The site on this target poses a mixed chemical problem. Leucine and phenylalanine side chains that need nonpolar cover lie among arginines, asparagines and loop backbone groups that need polar partners. A binder has to serve both without stranding a charge against a greasy surface.

The target is a ubiquitin-like protease family profile domain-containing protein from Trametes, possibly just one domain of it: MALRATIQPVKLDSDSLYIYTLPRLSNTFHWALVHIDGNGVATRHHWAATTLDPQGPEAYVEQALPHGPLSQVEKDHILAYFKISEYSPIDVTTLRRICASVFPKSYPTAQANRRADITGRAWVTHILEQLIGLERAQEIEELVKKHSTTCSNTFATDFLFQRPYEMQVYTL

The starting design is an 80-residue minibinder: MKKFSEVDWDNPTDKEERAARRIATLGLIVGPDELTVEGLRAKGLHPAVVAAFEKIMNDPGSISDEEDELLDDLDDHLRR

In silico complex, binder last:
């Protein structure tokens, strides 16, 4: 049996910002941000499909995580979390404004978005540019891609040999 | 042409590695016991996903860039 997502909440640090990645059916990853305020209240922020149509438009989507990030995404298998060590805490309202500013509009289809580099990866990187500067955001983007690729290969191998996958947490 | 089960998984090509990642991801979505053409159809997956799965199982190196993009679009939908 392949490793399934952790059912228990992951304890992530307060006043912190994390990226996580999920495996996709293609050769890419789904990227999301998890913001945790000073009281430990967690929210997920990502660029995501807004309809059930797989060809449909995308937008900034936010979701509260009342029991921690894994309880809200237990159906999706998280490859890894990445803590952003140079992050200076901001309130969630400030983060929402930044997230909403990244892409003004979706094309009518997700395929058109990807052709225009309107992707969850690019969305996260643009937010990091505003928070910690261009050079560090680009470095983090490459590290997340590198580690997520390694994690995805490990996940696939664990699945093929029917052994548990151990989700990873990095500090970048 | 090698079937998925015939690949040397100690030394796969890049395309075979990508295929393994796709199969493992489908297994997570539907459960390993439902990872068959019949199982995917019974779970109501998009016919294009079912066709890509069948293609991968018969020739894991065959998925085109266009099929990758389609699978990516359908994966986004599944994660809503």
């Amino acid at each position: 049996m392949a490793l399934r997502a952790t059912i228990q909440p992951v304890k992530l640090d307060s006043d912190s910002l994390y990226i996580y990645t999920l495996p996709r059916l293609s050769n890419t990853f789904h990227w999301a941000l998890v913001h945790i305020d000073g009281n430990g209240v967690a929210t997920r922020h990502h660029w995501a499909a807004t309809t059930l149509d797989p060809q449909g438009p995308e937008a900034y989507v936010e979701q509260a995580l009342p029991h921690g990030p894994l309880s809200q995404v237990e159906k999706d298998h998280i490859l890894a979390y990445f803590k952003i060590s140079e992050y200076s805490p901001i309130d969630v309202t400030t983060l929402r404004r930044i997230c909403a500013s990244v892409f003004p509009k979706s094309y009518p289809t997700a395929q058109a978005n990807r052709r225009a580099d309107i992707t969850g990866r690019a969305w996260v990187t643009h937010i990091l540019e505003q928070l910690i500067g261009l050079e560090r955001a680009q470095e983090i983007e490459e590290l997340v891609k590198k580690h997520s690729t390694t994690c995805s290969n490990t996940f696939a191998t664990d699945f093929l040999f029917q052994r548990p996958y151990e989700m990873q947490v990095y500090t970048l | 042409m090698k079937k998925f089960s015939e690949v040397d998984w100690d030394n796969p090509t890049d395309k075979e590695e990508r295929a393994a990642r796709r199969i493992a991801t489908l297994g997570l979505i539907v459960g390993p016991d439902e990872l068959t053409v019949e199982g995917l159809r019974a779970k109501g997956l998009h016919p294009a996903v079912v066709a890509a799965f069948e293609k991968i199982m018969n020739d894991p190196g065959s998925i085109s860039d266009e099929e990758d993009e389609l699978l990516d679009d359908l994966d986004d939908h599944l994660r809503r």

All structures and effects on binding here come from computation, and none from measurement. Each mutant is compared with the parent, the best design so far. Substituted residues belong to the binder, and the partners they touch belong to the target.

Q: Thr25 rests on the target's Arg24 and Leu25, Leu45 has no steady partner, and Asp73 hydrogen-bonds to Gln111 and pairs with Arg114. Is the T25L, L45F, D73I mutant predicted to strengthen or weaken binding?

A: Predicted to weaken it greatly, with no reliable bound structure. Crowding at position 25 or the lost salt bridge could contribute, but the three substitutions cannot be separated.

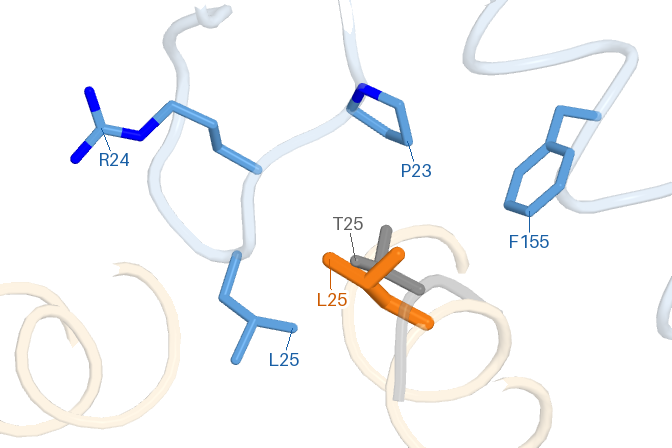
T25L beside target Pro23, Arg24, Leu25 and Phe155, with the old side chain gray, the new one orange and target residues blue. Each close-up shows one of several predicted models, with close polar atoms joined by dashes; the discussion ignores those that don't recur across predictions.

Q: Val49, in the binder's third helix, only grazes the target's Leu25. Can V49M be regarded as beneficial for engaging the target?

A: No, it is predicted to be highly detrimental, and the complex cannot be placed with confidence. So slight a contact hardly explains this; perhaps the longer methionine disturbs the binder's own packing.

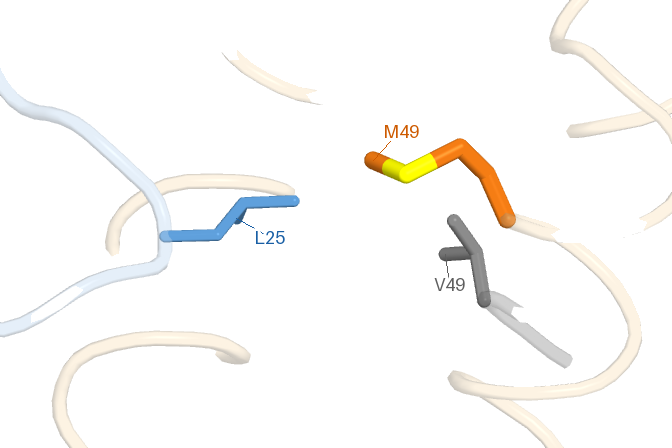
V49M beside target Leu25.

Q: Arg21, in the first helix, hydrogen-bonds to the target's Asn27 and Asn153 and lies against Ser152. Is R21E likely to gain or lose affinity?

A: Likely to lose a great deal, as no dependable pose emerges. Arginine's long side chain donates hydrogen bonds to two separate parts of the target. Glutamate is shorter, oppositely charged and normally only an acceptor, so it probably cannot bridge them.

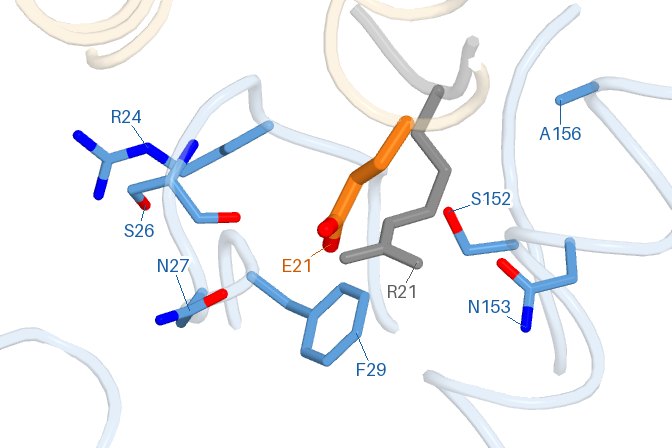
R21E near target Asn27, Ser152 and Asn153.

Q: Asp72 forms salt bridges with the target's Arg24 and Arg114 and hydrogen bonds with Ser26 and Thr28, while Asp73 engages Gln111 and Arg114. Are D72S and D73V together predicted to strengthen or weaken binding?

A: Predicted to weaken it sharply, leaving the binding mode unresolved. Removing two negative charges opposite two arginines is a plausible cause, though the share of each is unknown.

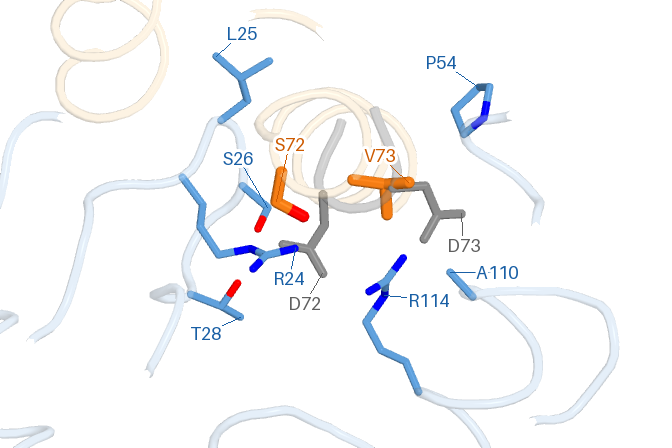
D72S and D73V, overlaid on the parent's pose, near target Arg24, Ser26, Thr28 and Arg114.

Q: Thr25 lies on the target's Arg24 and Leu25. Asp75 touches both, pairing with Arg24 and hydrogen-bonding to the Leu25 backbone. Can T25V with D75E be regarded as beneficial?

A: Yes, the predicted benefit is large, and this mutant becomes the parent. Val25 adds contact with the target's Pro23, while Glu75 keeps the aspartate's interactions and also reaches Ser26. Valine offers threonine's shape with a methyl in place of the hydroxyl, which may suit these nonpolar neighbours, and glutamate extends the same charge farther. Either or both could account for the gain.

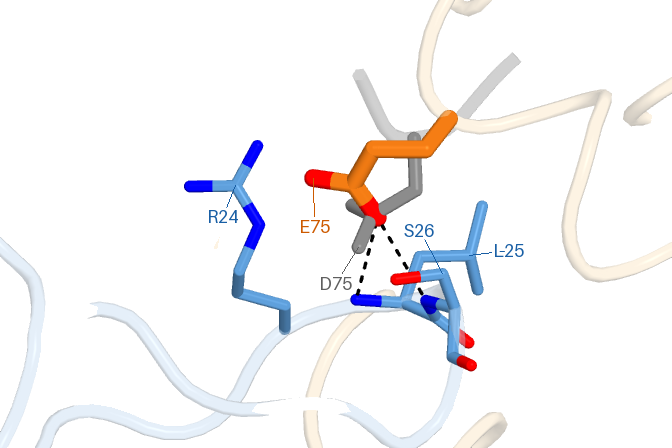
D75E by target Arg24, Leu25 and Ser26, with the old binder overlaid on the new pose.

Q: Arg22 touches the target's Leu25 and bonds to its backbone, Glu75 holds Arg24 through Ser26, and Asp76 pairs with Arg114 beside Gln55 and Gln111. Is the R22L, E75M, D76W mutant likely to gain or lose affinity?

A: Likely to lose heavily; no trustworthy complex is found. Two salt-bridging acids give way to bulky uncharged groups, which probably suit the target's arginines poorly. The effect of R22L itself is hidden.

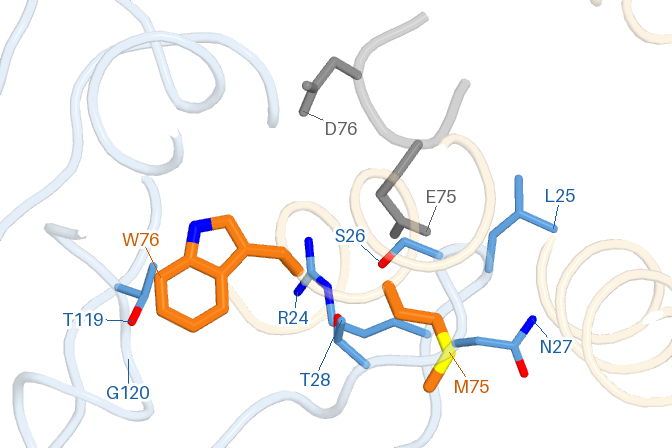
E75M and D76W, overlaid on the parent's pose, near target Arg24, Leu25 and Ser26.

Q: Arg21 links the target's Asn27 and Asn153, and Val25 sits against Pro23, Arg24 and Leu25. Is the R21Y, V25E mutant predicted to strengthen or weaken binding?

A: Predicted to weaken it severely, with no credible docking arrangement. A rigid tyrosine may be unable to link both asparagines, and glutamate would bring charge into a largely nonpolar contact. Either might suffice.

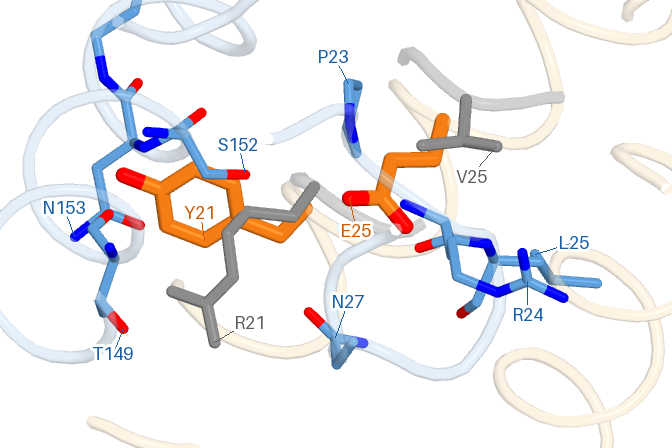
R21Y and V25E, overlaid on the parent's pose, near target Pro23, Leu25, Asn27 and Asn153.

Q: Phe4 leans on the target's Leu160, Val25 covers Pro23 through Leu25, and Glu75 pairs with Arg24 and bonds to the loop backbone. Can F4L, V25L and E75V together be regarded as beneficial?

A: No, they are predicted to be very detrimental, and the pose becomes uncertain. Valine cannot replace glutamate's polar bonds. Leucine at 25 also appears in a second weakened mutant, hinting at limited room, although it is never tested alone.

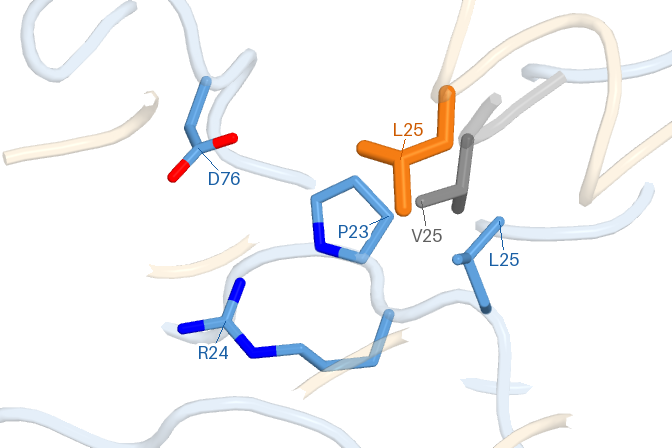
V25L beside target Pro23, Arg24 and Leu25.

Q: Trp9 lies across the target's Leu160 and Phe161, while Ile29 just brushes Lys75. Is the W9L, I29W mutant likely to gain or lose affinity?

A: Likely to lose much of it, with no settled position on the target. Leucine may cover the hydrophobic patch less well than a broad indole ring, or the new tryptophan may not fit.

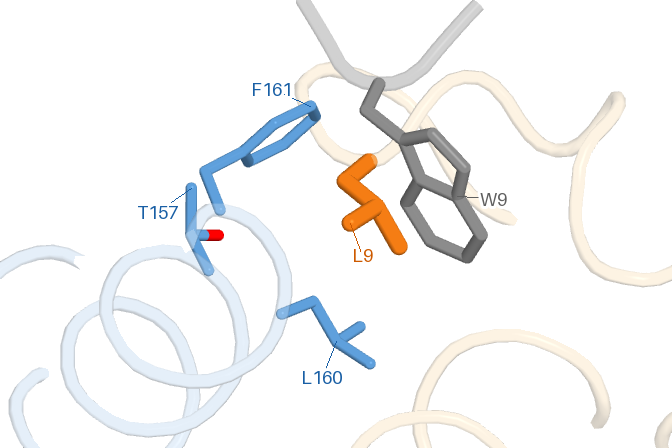
W9L near target Thr157, Leu160 and Phe161.

Q: Arg22 touches the target's Leu25 and donates a hydrogen bond to its backbone. Is R22I predicted to strengthen or weaken binding?

A: Predicted to strengthen it, and the substitution is carried forward. Ile22 keeps the Leu25 contact. The binder's Arg18 takes over the backbone bond, and it and the binder's Asp68 both gain hydrogen bonds to the target's Asn27. Position 22 apparently can supply nonpolar cover while a neighbour does the polar work.

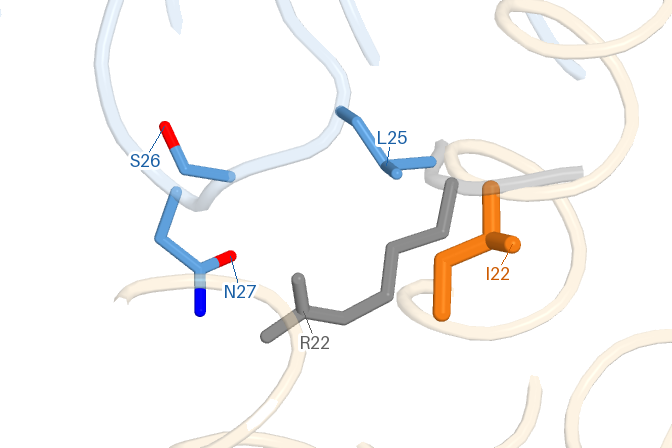
R22I beside target Leu25, Ser26 and Asn27.

Q: Arg18 bonds to the target's Leu25 backbone and Asn27, Ala20 scarcely meets Ala156 and Leu160, and Arg21 bridges Asn27 and Asn153. Can R18S, A20L and R21S together be regarded as beneficial?

A: No, the predicted loss is large. Leu20 reaches the target's Asn153, Ala156 and Thr157, but Ser18 makes only glancing contact and Ser21 keeps only Asn27. The binder's Trp9 also leaves Leu160 and Phe161. The serines seem too short to replace the arginines, and the leucine may push the binder out of position.

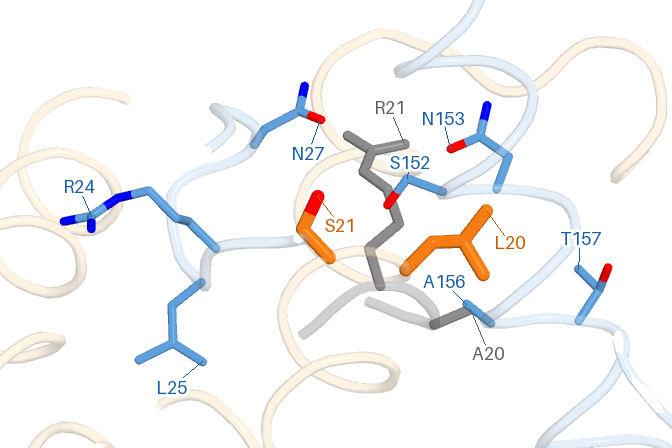
A20L and R21S near target Asn27, Asn153, Ala156 and Thr157.

Q: Phe4 and Trp9 both cover the target's Leu160, and Trp9 also meets Phe161. Is the F4V, W9Q mutant likely to gain or lose affinity?

A: Likely to lose substantially. Val4 hardly reaches Leu160, and Gln9 leaves it, though it still touches Phe161 and adds a hydrogen bond to Thr157. That bond seems poor compensation for uncovering a hydrophobic surface.

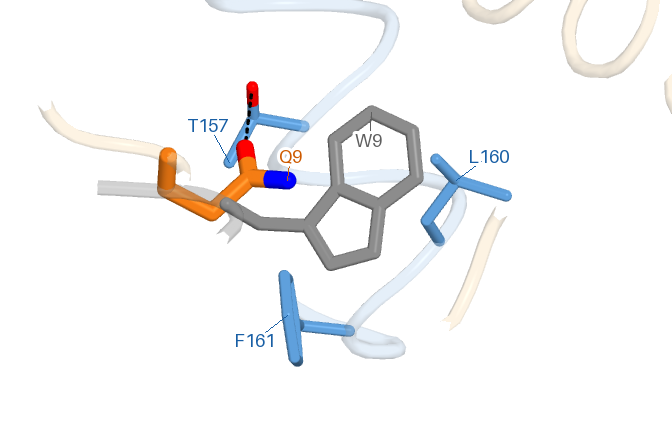
W9Q near target Thr157, Leu160 and Phe161.

Q: Arg18 bonds to the target's Leu25 backbone and Asn27, while Asp73 now has a backbone hydrogen bond with Arg114. Is the R18A, D73I mutant predicted to strengthen or weaken binding?

A: Predicted to weaken it markedly, with no convincing bound pose. Alanine cannot make Arg18's side-chain bonds. Every mutant with a branched nonpolar residue at 73 also fares badly, but each carries other substitutions, so the cause stays open.

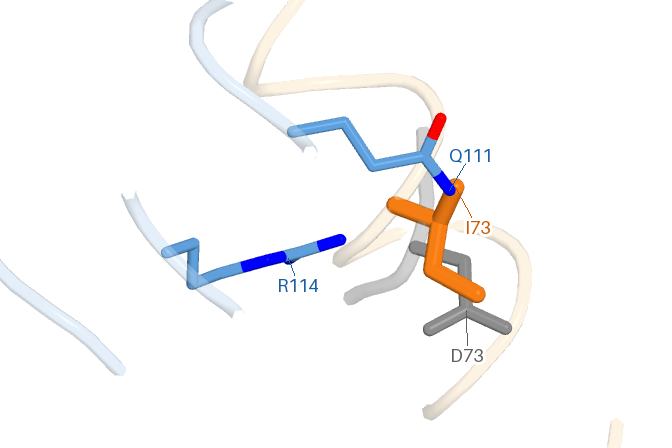
D73I, overlaid on the parent's pose, near target Gln111 and Arg114.

Q: Glu17, Pro32 and Leu78 make only faint contact with the target's Asn153, Met1 and Leu25, respectively. Can E17L, P32R and L78E together be regarded as beneficial?

A: Yes, they are predicted to be beneficial, and all three join the parent. Leu17 settles against the target's Asn153, and Arg32 lies along Phe159 and Gln162, hydrogen-bonding to the Phe159 backbone. Glu78 has no steady partner in this model. Longer reach at the interface edge plausibly helps, though no single substitution can be credited.

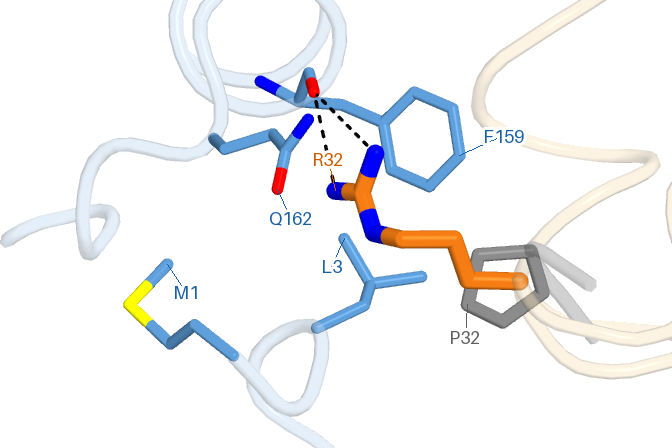
P32R near target Met1, Phe159 and Gln162.

Q: Phe4 rests on the target's Leu160, and Ile56 has no lasting target contact. Is the F4L, I56S mutant likely to gain or lose affinity?

A: Likely to gain, and it becomes the parent. Leu4 still covers Leu160, so a ring seems unnecessary there, and Ser56 stays clear of the target. Elsewhere, the binder's Asp72 and His77 gain bonds to the target's Arg114, while several bonds to Asn27 disappear. Contacts at the substituted positions do not explain the improvement.

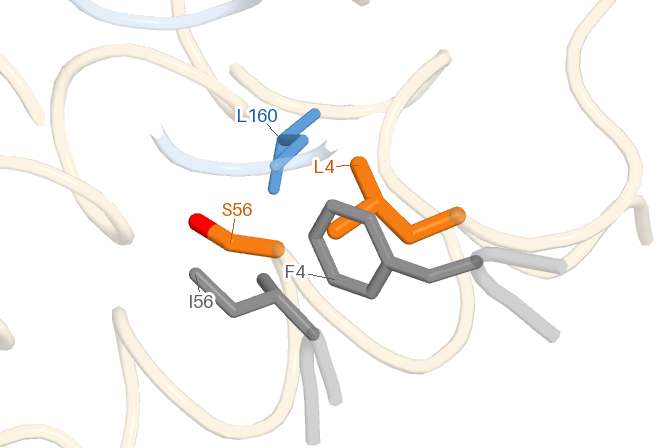
F4L and I56S, shown with target Leu160.

Q: Asp73 hydrogen-bonds to the target's Gln111 and, through the backbone, to Gln55. Glu75 pairs with Arg24 and bonds to Ser26 and Gln55. Is the D73A, E75D mutant predicted to strengthen or weaken binding?

A: Neither; predicted binding stays about the same, and the parent is retained. Ala73 keeps the backbone bond and touches Gln111, while Asp75 preserves the Arg24 salt bridge and bonds to the Leu25 backbone. Unless the effects cancel, charge at 73 is dispensable here and either acid serves at 75.

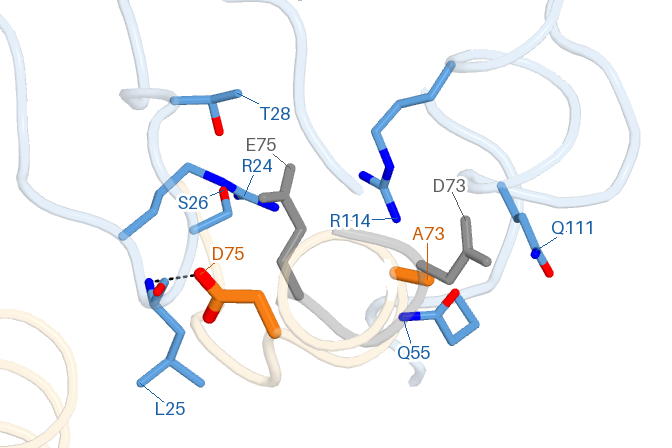
D73A and E75D near target Arg24, Leu25, Gln55 and Gln111.

Q: Trp9 covers the target's Thr157, Leu160 and Phe161, and Arg21 bonds to Asn27 and Asn153. Can W9E with R21K be regarded as beneficial?

A: No, the pair is predicted to be detrimental. Glu9 keeps Phe161 and gains a salt bridge with the target's Arg163, but abandons Thr157 and Leu160. Lys21 bonds to Ser152 and Asn153 but loses Asn27. The new polar contacts apparently fail to repay the lost cover and the broken bridge.

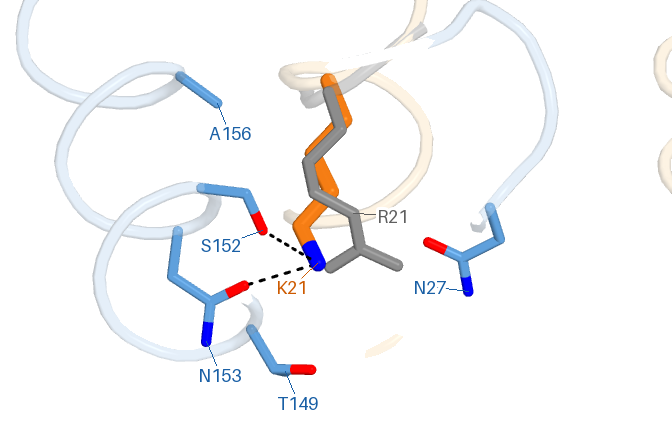
R21K near target Asn27, Ser152, Asn153 and Ala156.

The best design overall carries F4L, E17L, R22I, T25V, P32R, I56S, D75E and L78E. It is predicted to bind far better than the starting design, with a confidently modelled interface: MKKLSEVDWDNPTDKELRAARIIAVLGLIVGRDELTVEGLRAKGLHPAVVAAFEKSMNDPGSISDEEDELLDDLEDHERR

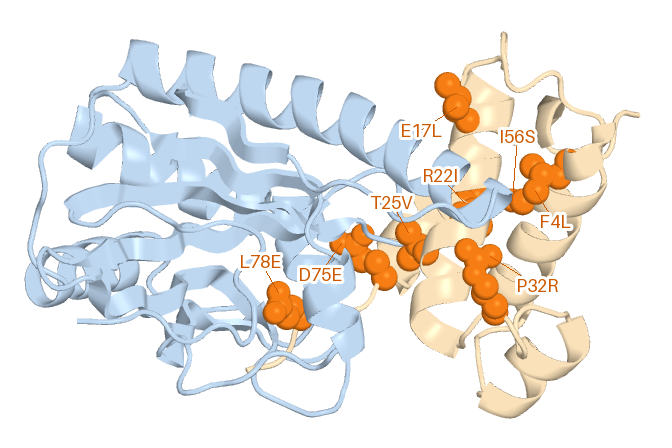
The final complex, with the target pale blue, the binder pale orange and side chains that differ from the start as orange spheres.

The predictions favor nonpolar cover in two places. The target's helix from Phe155 to Phe161 is met by the binder's Leu4, Trp9, Ala20, Ala24, Leu28 and Leu35, with Arg32 at the edge. The target's Leu25 is surrounded by the binder's Val25, Leu26, Val49 and Leu71, and isoleucine is preferred to arginine at nearby position 22.

For the polar groups, the predictions favor long hydrogen-bond donors at binder positions 18 and 21, with Arg21 joining the target's Asn27 and Asn153. They also favor acids at binder positions 72 and 75, facing the target's Arg114 and Arg24. In the final model, the binder's Glu78 pairs with the target's Arg44 as well.

The best-supported substitutions to avoid are glutamate at binder position 21 and methionine at 49, each strongly unfavorable on its own in the predictions. Combined substitutions also argue, less directly, against replacing Trp9, shortening Arg18, putting bulk or charge at 25, or stripping the binder of the acids that face the target's arginines.